A binder for this site on a 4Fe-4S ferredoxin iron-sulfur binding domain protein faces a mixed chemical problem. The surface is made largely of loops, where hydrophobic side chains lie among arginines and exposed backbone groups. Covering the former must be reconciled with finding partners for the latter. All structures and binding effects here are model predictions, not experimental findings.

Target sequence: MWGVSISSRLKIINQARCIGCYSCMMACARTYYKTVSIKNSAIVIRTSGGIENAFVCIVCRACTDPPCAEVCPRNALSKRKGGGVALNKELCDGCEKCMSACIIGAIHMDGEQKAIVCRHCGVCTGFCPHEVLEMIKVEDAGKQNSAASS

Starting binder, a 72-residue minibinder with four helices: QREKILKRNDFYFDYLKKYNGKLAKKMKKIYYKLMNKGELSIKELKRYMRMYKNMRKLLGEENFKKFIKLFQ

A model of the two together, with the target as the first chain:
Amino acid sequence: MWGVSISSRLKIINQARCIGCYSCMMACARTYYKTVSIKNSAIVIRTSGGIENAFVCIVCRACTDPPCAEVCPRNALSKRKGGGVALNKELCDGCEKCMSACIIGAIHMDGEQKAIVCRHCGVCTGFCPHEVLEMIKVEDAGKQNSAASS
Amino acid sequence: QREKILKRNDFYFDYLKKYNGKLAKKMKKIYYKLMNKGELSIKELKRYMRMYKNMRKLLGEENFKKFIKLFQ
């Protein structure tokens, strides 16, 4: 369930420890889609290829001024107090503008062509066997979480 | 060719054989099922998670760090 605010957000604390087992993605999909299909996960694990390359874990940064909500023509994404967005899937038409607006690529479409955005629930942190993910406290409004670094 | 590039988990399973070869084989089998089908059953997910957590404990922090450094 989407709350009107969050007090904690999901953070990647040690990306180098990720081995690409996909447990976090399956946990996310199971929680919200009742399947364990990795296509239905808000958290994304990628690699650019090559044995030398680490896996990259991509997680919504819970932006205080979320560009994904700003560009949504259906108002399906709304800003949450503390950061991040809530999604009304019934309003979402699958146009993908929110994907383009997210500067770190943390938004994608589910199997029904509806947007997927992290709810910052923290379930996935209990499924990561290598301590890549953690919940951290958000601070009151006026402090910034930014996706500007990459 | 790309499939070879995406085999970092194969190297992990090979590394794990030194610690428990039977468990490493089971983990690899379920991992490939996930990669081929994009999903697992809830029973398979629970077993998969348990296997990874158990192997991580068996491996220990220092040997895990040694594995990660192989990709430097």

## Round 1: positions 52 and 61

Two binder edits come together: Tyr52 to Ile in helix 3 and Glu61 to Lys in helix 4. The tyrosine rests against target Ile19, Cys21 and Pro129, and the glutamate forms a salt bridge with target Arg17. Computed binding goes down, so neither is kept. The variant cannot be placed reliably. Losing the ring or putting a positive charge near Arg17 could each be responsible.

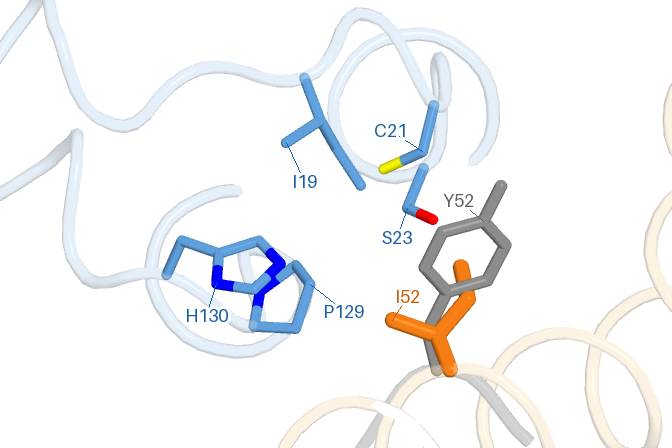
Tyr52 to Ile near target Ile19, Cys21 and Pro129, with the old side chain gray, the new one orange and target residues blue. Only one of the repeated predictions is pictured each time, with dashes for its possible hydrogen bonds; the text goes by what most predictions agree on, which may be fewer bonds.

## Round 2: position 34

Leu34, which touches target Tyr22 and Met26 from helix 2, changes to Tyr. Computed binding falls sharply, and the leucine stays. No dependable binding arrangement emerges; the larger ring may be hard to accommodate in this version of the interface.

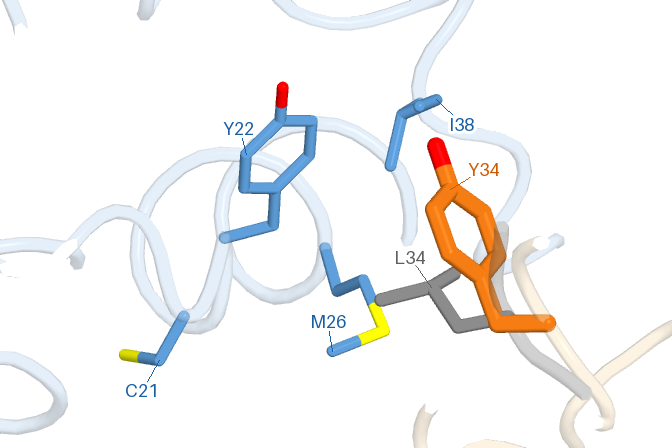
Leu34 to Tyr, shown with target Tyr22, Met26 and Ile38.

## Round 3: position 61

Glu61 to Gln alters the partner of target Arg17. The result is a large drop in computed binding, and the edit is discarded. The variant's position on the target is uncertain. Glutamine is similar in size but neutral, so the negative charge probably matters; the lysine of round 1 also lacks it.

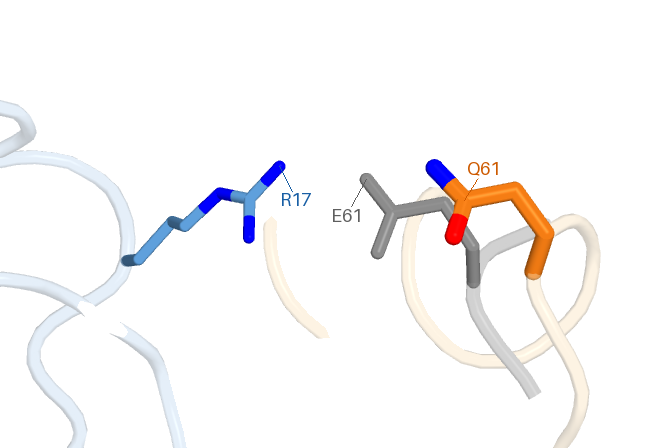
Glu61 to Gln beside target Arg17.

## Round 4: position 39

Glu39 to Tyr affects the loop between helices 2 and 3, where the glutamate touches target Ser37. Computed binding holds level, and Glu39 remains. Tyrosine makes the same contact, suggesting that neither charge nor ring contributes much here.

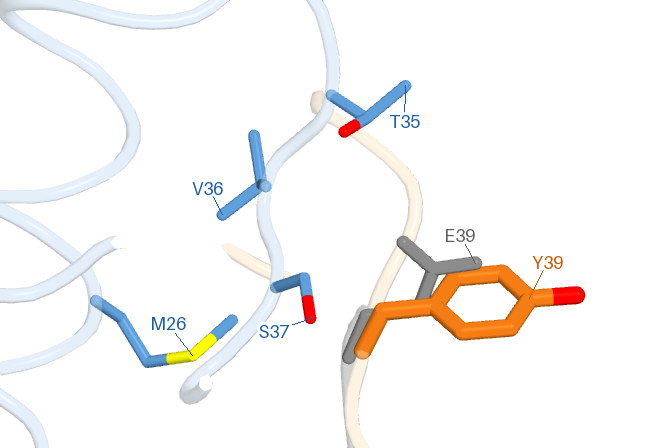
Glu39 to Tyr near target Val36 and Ser37.

## Round 5: position 12

In helix 1, Tyr12 changes to Trp. The tyrosine lies against target Ile19 and hydrogen-bonds to target His130. Computed binding goes up, making this the best design so far. Tryptophan packs against both residues, and its broader ring may repay the lost hydrogen bond. Binder Tyr31 also gains contacts with target Gly20 and Cys21, while some contacts with target Met26 and Arg30 disappear.

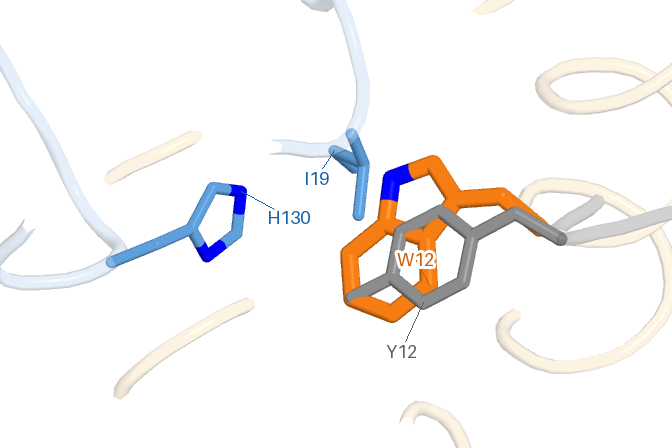
Tyr12 to Trp with target Ile19 and His130.

## Round 6: positions 9, 45 and 49

The edits are Asn9 to Gln, Leu45 to Glu and Met49 to Phe. Asn9 hydrogen-bonds to the target backbone at Ile19 and Gly20. In helix 3, Leu45 touches target Met26, Arg30 and Val36, and Met49 touches target Ser23 and Phe127.

Computed binding rises, and all three carry forward. Gln9 trades the hydrogen bonds for packing against target Phe55, Glu45 retains the leucine's contacts and adds a salt bridge to Arg30, and Phe49 keeps the methionine's partners. Charge pairing or aromatic packing could help, but the contributions cannot be separated.

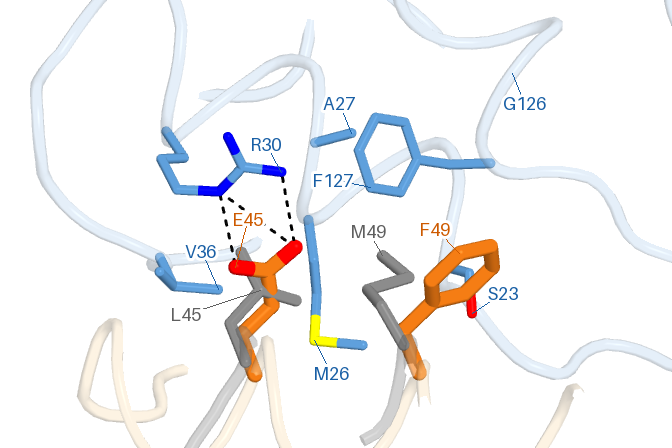
Leu45 to Glu and Met49 to Phe among target Ser23, Met26, Arg30, Val36 and Phe127.

## Round 7: position 67

Phe67 to Lys replaces a helix 4 ring that covers target Ile19. Computed binding drops steeply, so Phe67 is retained. No reliable complex is predicted. A charged amine is likely a poor neighbor for isoleucine, and the ring may also support the binder's own core.

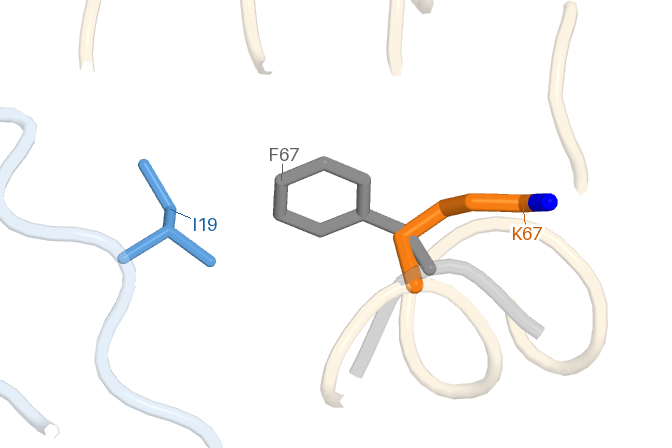
Phe67 to Lys near target Ile19.

## Round 8: positions 5, 52 and 64

This round combines Ile5 to Leu, Tyr52 to Phe and Phe64 to Tyr. On the target, Ile5 touches Phe55; Tyr52 touches Ile19, Cys21, Pro129 and His130; and Phe64 touches Arg17, Ile19 and His130.

Computed binding goes far down, and the set is rejected. Leu5 adds target Tyr22, but Phe52 loses Pro129 and His130, and Tyr64 keeps only His130, now with a hydrogen bond. Thinner packing around these loops is a plausible cause, though no single edit can be blamed.

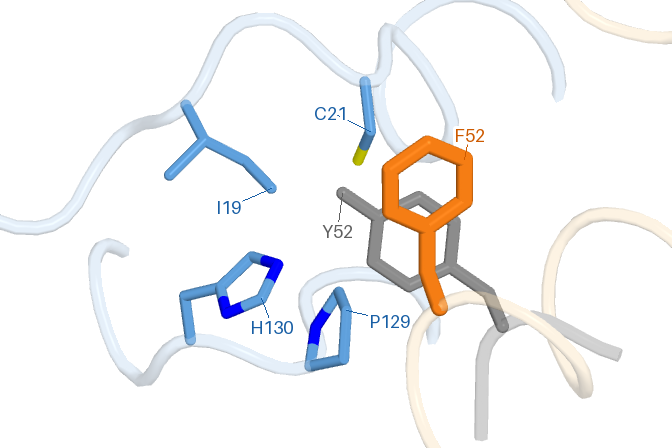
Tyr52 to Phe with target Ile19, Cys21, Pro129 and His130.

## Round 9: position 31

Tyr31 to Phe removes a hydroxyl in helix 2, where the tyrosine hydrogen-bonds to the backbone of target Gly20 and touches target Cys21. Computed binding increases, and Phe31 joins the best design so far. The ring now lies against both Cys21 and target Tyr22. Freed from satisfying a hydroxyl, it may settle better on this hydrophobic patch.

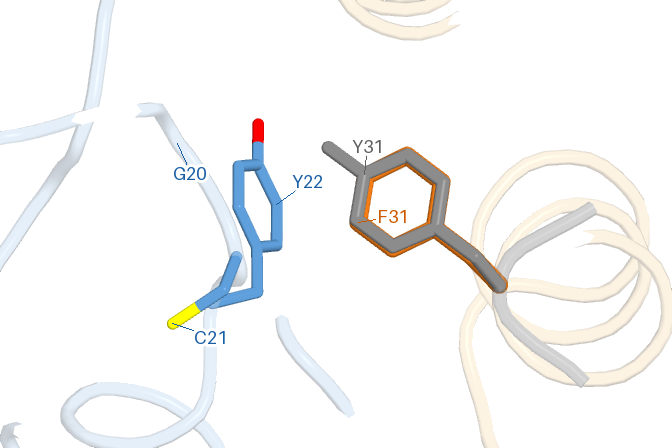
Tyr31 to Phe beside target Gly20, Cys21 and Tyr22.

## Round 10: positions 34 and 56

Leu34 to Tyr is paired with Arg56 to Asn. Leu34 now touches target Tyr22, Met26 and Ile38. Arg56, in helix 3, packs against and hydrogen-bonds to target His130 but sits near the like charge of target Arg17.

Up goes computed binding, and both edits are adopted. Tyr34 keeps the leucine's partners, Asn56 hydrogen-bonds to the backbone of target Pro129, and binder Gln9 gains backbone hydrogen bonds to target Ile19 and Gly20. Relief of charge repulsion may contribute. Tyr34 fared badly in round 2, so its effect appears to depend on the surrounding sequence.

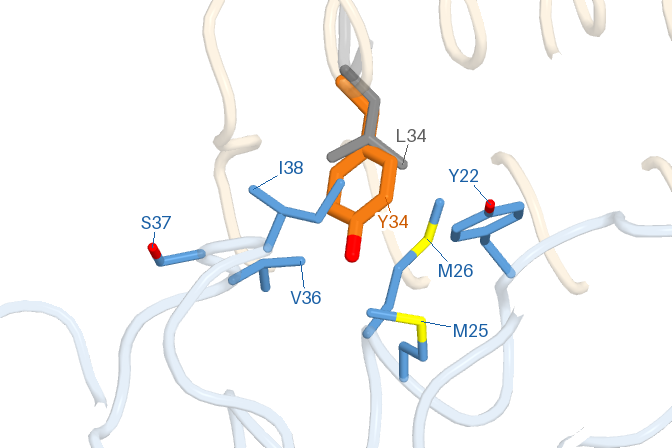
Leu34 to Tyr among target Tyr22, Met26 and Ile38.

## Round 11: position 49

Phe49, resting on target Phe127 and Pro129, changes to Val. Computed binding is essentially unchanged, and Phe49 stays. Valine reaches only Phe127, which suggests that a large ring is optional here.

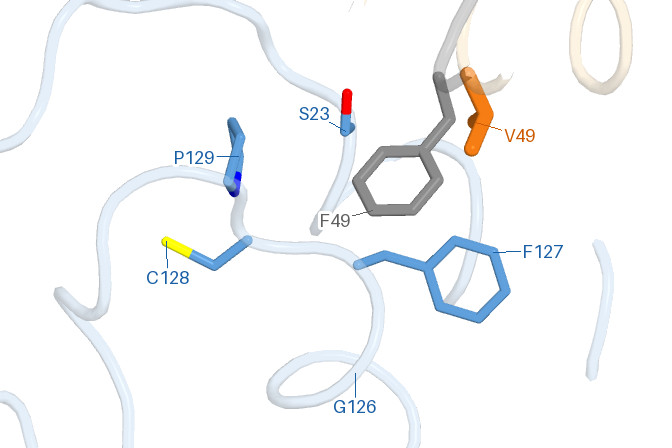
Phe49 to Val near target Phe127 and Pro129.

## Round 12: positions 38 and 48

The edits are Gly38 to Tyr and Tyr48 to Val. The binder's loop glycine shares a backbone hydrogen bond with target Ile38. Tyr48, in helix 3, hydrogen-bonds to the backbone of target Cys21 and packs against that residue and target Met26.

A large fall in computed binding rules out the pair. Tyr38 only grazes target Val36, and Val48 makes no lasting contact. Valine is probably too short, and the loop may need glycine's flexibility; either could explain the loss.

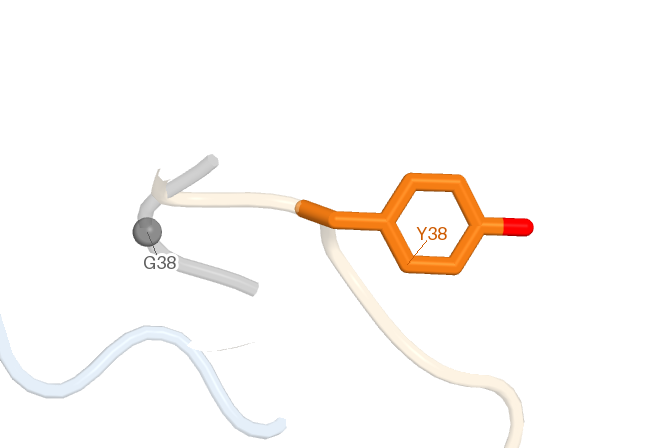
Gly38 to Tyr, with the earlier binder superimposed on the variant and no target residue close enough to draw.

## Round 13: position 49

Phe49 to Tyr adds a hydroxyl to the ring touching target Phe127 and Pro129. Computed binding hardly moves, so the edit is not taken up. Tyrosine keeps Phe127, loses Pro129 and hydrogen-bonds to the backbone of target Gly126, an apparently even exchange.

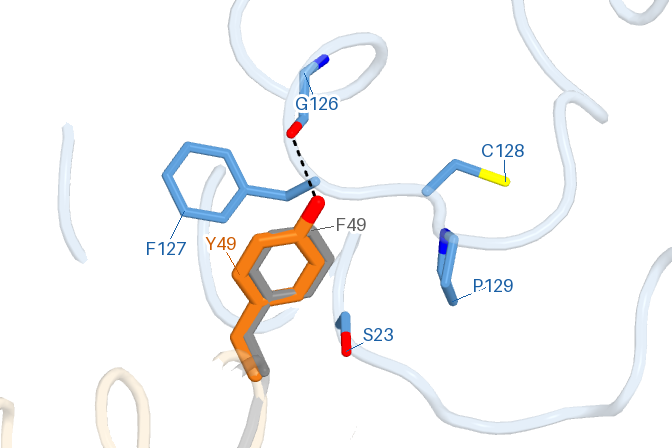
Phe49 to Tyr with target Gly126, Phe127 and Pro129.

## Round 14: positions 5, 45 and 71

Ile5 to Leu accompanies Glu45 to Asp and Phe71 to Trp. Ile5 touches target Tyr22 and Phe55, Glu45 touches target Met26 and Val36 while pairing with Arg30, and Phe71, in helix 4, covers target Ile51.

Computed binding goes down substantially, and none is kept. Leu5 adds target Thr47, Asp45 holds the salt bridge but loses Met26, and Trp71 moves to target Asn53 and Phe55. Leaving Ile51 may be costly. Leu5 also features in the loss of round 8, but is never tested alone.

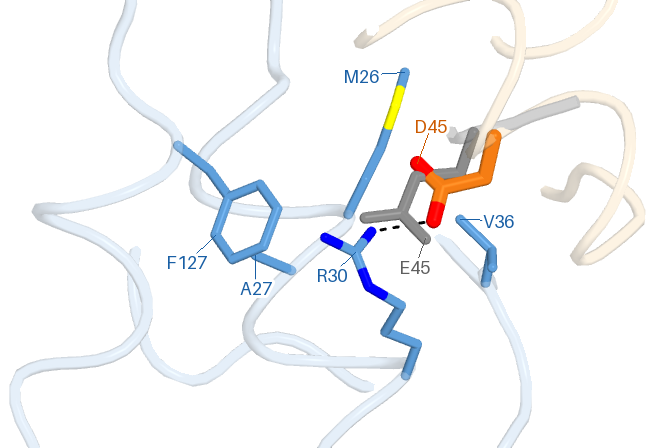
Glu45 to Asp near target Met26, Arg30 and Val36.

## Round 15: positions 8 and 68

Arg8 changes to Met and Ile68 to Leu. Arg8, in helix 1, lies against target Ile51 and Phe55 and hydrogen-bonds to the backbone of target Asn53. Ile68 only brushes target Ala16, Arg17 and Ile19.

Computed binding stays about the same, and both are set aside. Met8 packs against target Thr47, Asn53, Ala54 and Phe55, and Leu68 against Arg17. New packing may offset the lost hydrogen bond.

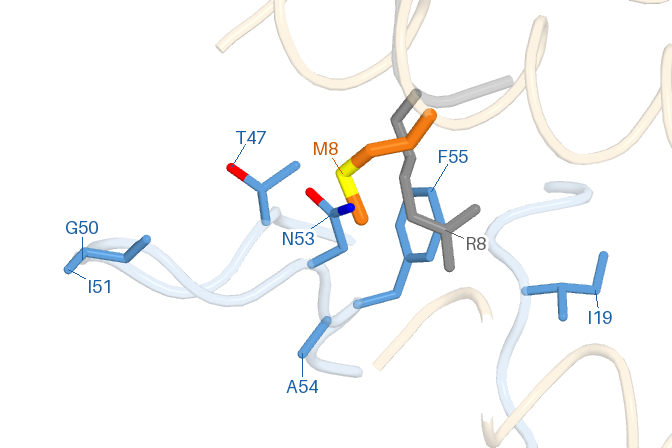
Arg8 to Met among target Thr47, Ile51, Asn53 and Phe55.

## Round 16: position 72

Gln72 to Met changes the binder's last residue, which scarcely reaches target Ala16. There is no appreciable shift in computed binding, and Gln72 remains. Methionine finds no stable partner, as might be expected at the interface's edge.

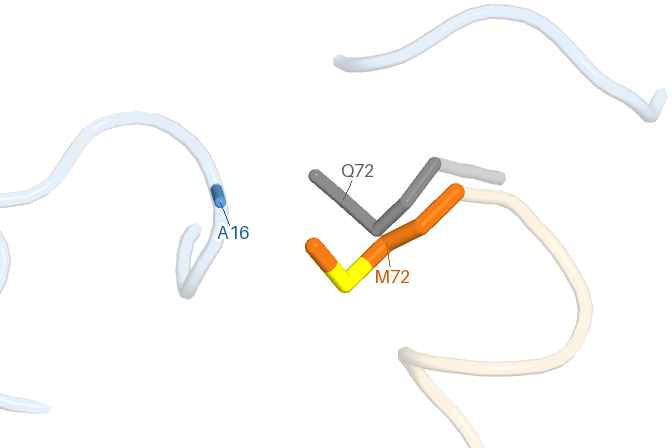
Gln72 to Met near target Ala16.

## Round 17: positions 40, 45 and 49

The edits are Leu40 to Ile, Glu45 to Ala and Phe49 to Leu. Leu40 and Glu45 both touch target Met26 and Val36; the former also bonds backbone to backbone with Val36, and the latter pairs with target Arg30. Phe49 rests on target Phe127 and Pro129.

Computed binding is steady, leaving the best design so far in place. Ile40 preserves the loop contacts, Ala45 keeps only Val36, and Leu49 spreads over target Ser23, Ala27, Arg30 and Phe127. The salt bridge seems dispensable here, perhaps because Leu49 compensates.

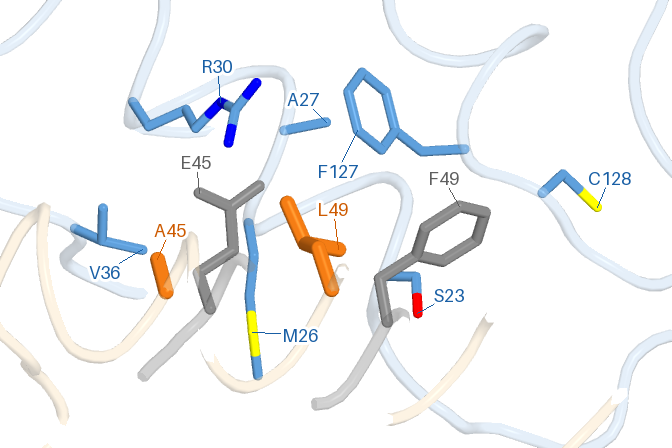
Phe49 to Leu and Glu45 to Ala with target Ser23, Arg30, Val36 and Phe127.

## Round 18: position 8

Arg8 to Lys alters the residue that contacts target Ile51, Phe55 and the Asn53 backbone. Computed binding shows little change, and Arg8 is retained. Lysine preserves those contacts and adds hydrogen bonds to target Thr47 and the Gly50 backbone. As with methionine, a long, flexible chain seems sufficient.

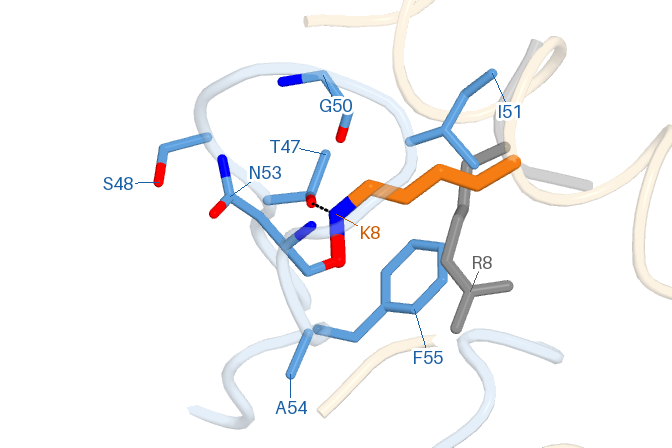
Arg8 to Lys among target Thr47, Gly50, Ile51, Asn53 and Phe55.

## The final design and the target's preferences

The best design overall comes from round 10. It carries Gln9, Trp12, Phe31, Tyr34, Glu45, Phe49 and Asn56, with a confidently modelled interface and computed binding far above the start.

Final sequence: QREKILKRQDFWFDYLKKYNGKLAKKMKKIFYKYMNKGELSIKEEKRYFRMYKNMNKLLGEENFKKFIKLFQ

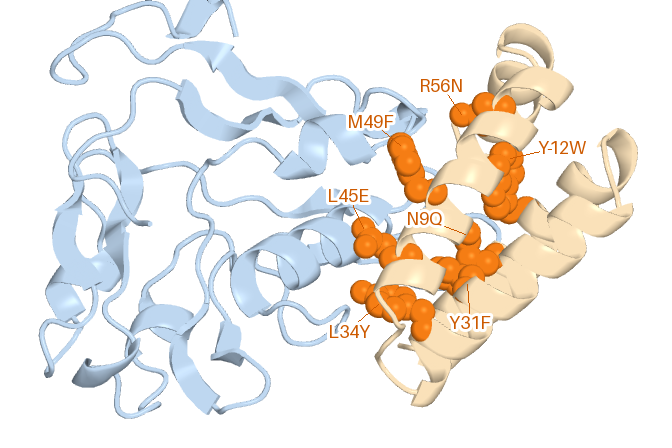
The final complex, with the target pale blue, the binder pale orange and side chains that differ from the start as orange spheres.

The predictions favor aromatic cover for the target's Ile19 to Tyr22 stretch, especially binder Trp12, Phe31 and Phe67. Binder Tyr48, Tyr52, Phe64 and Phe71, along with Ile5 and Gly38, appear worth preserving, although they are only altered in combinations. Near target Arg17, the predictions favor a negative charge at binder position 61, and neutral Asn56 does well together with Tyr34.

Binder position 49 accepts several hydrophobic or aromatic side chains against target Phe127, position 8 accepts different long chains, and positions 39 and 72 tolerate the substitutions tried. The predictions argue against neutralizing Glu61, placing lysine at position 67, or assuming that an added hydrogen bond will strengthen binding.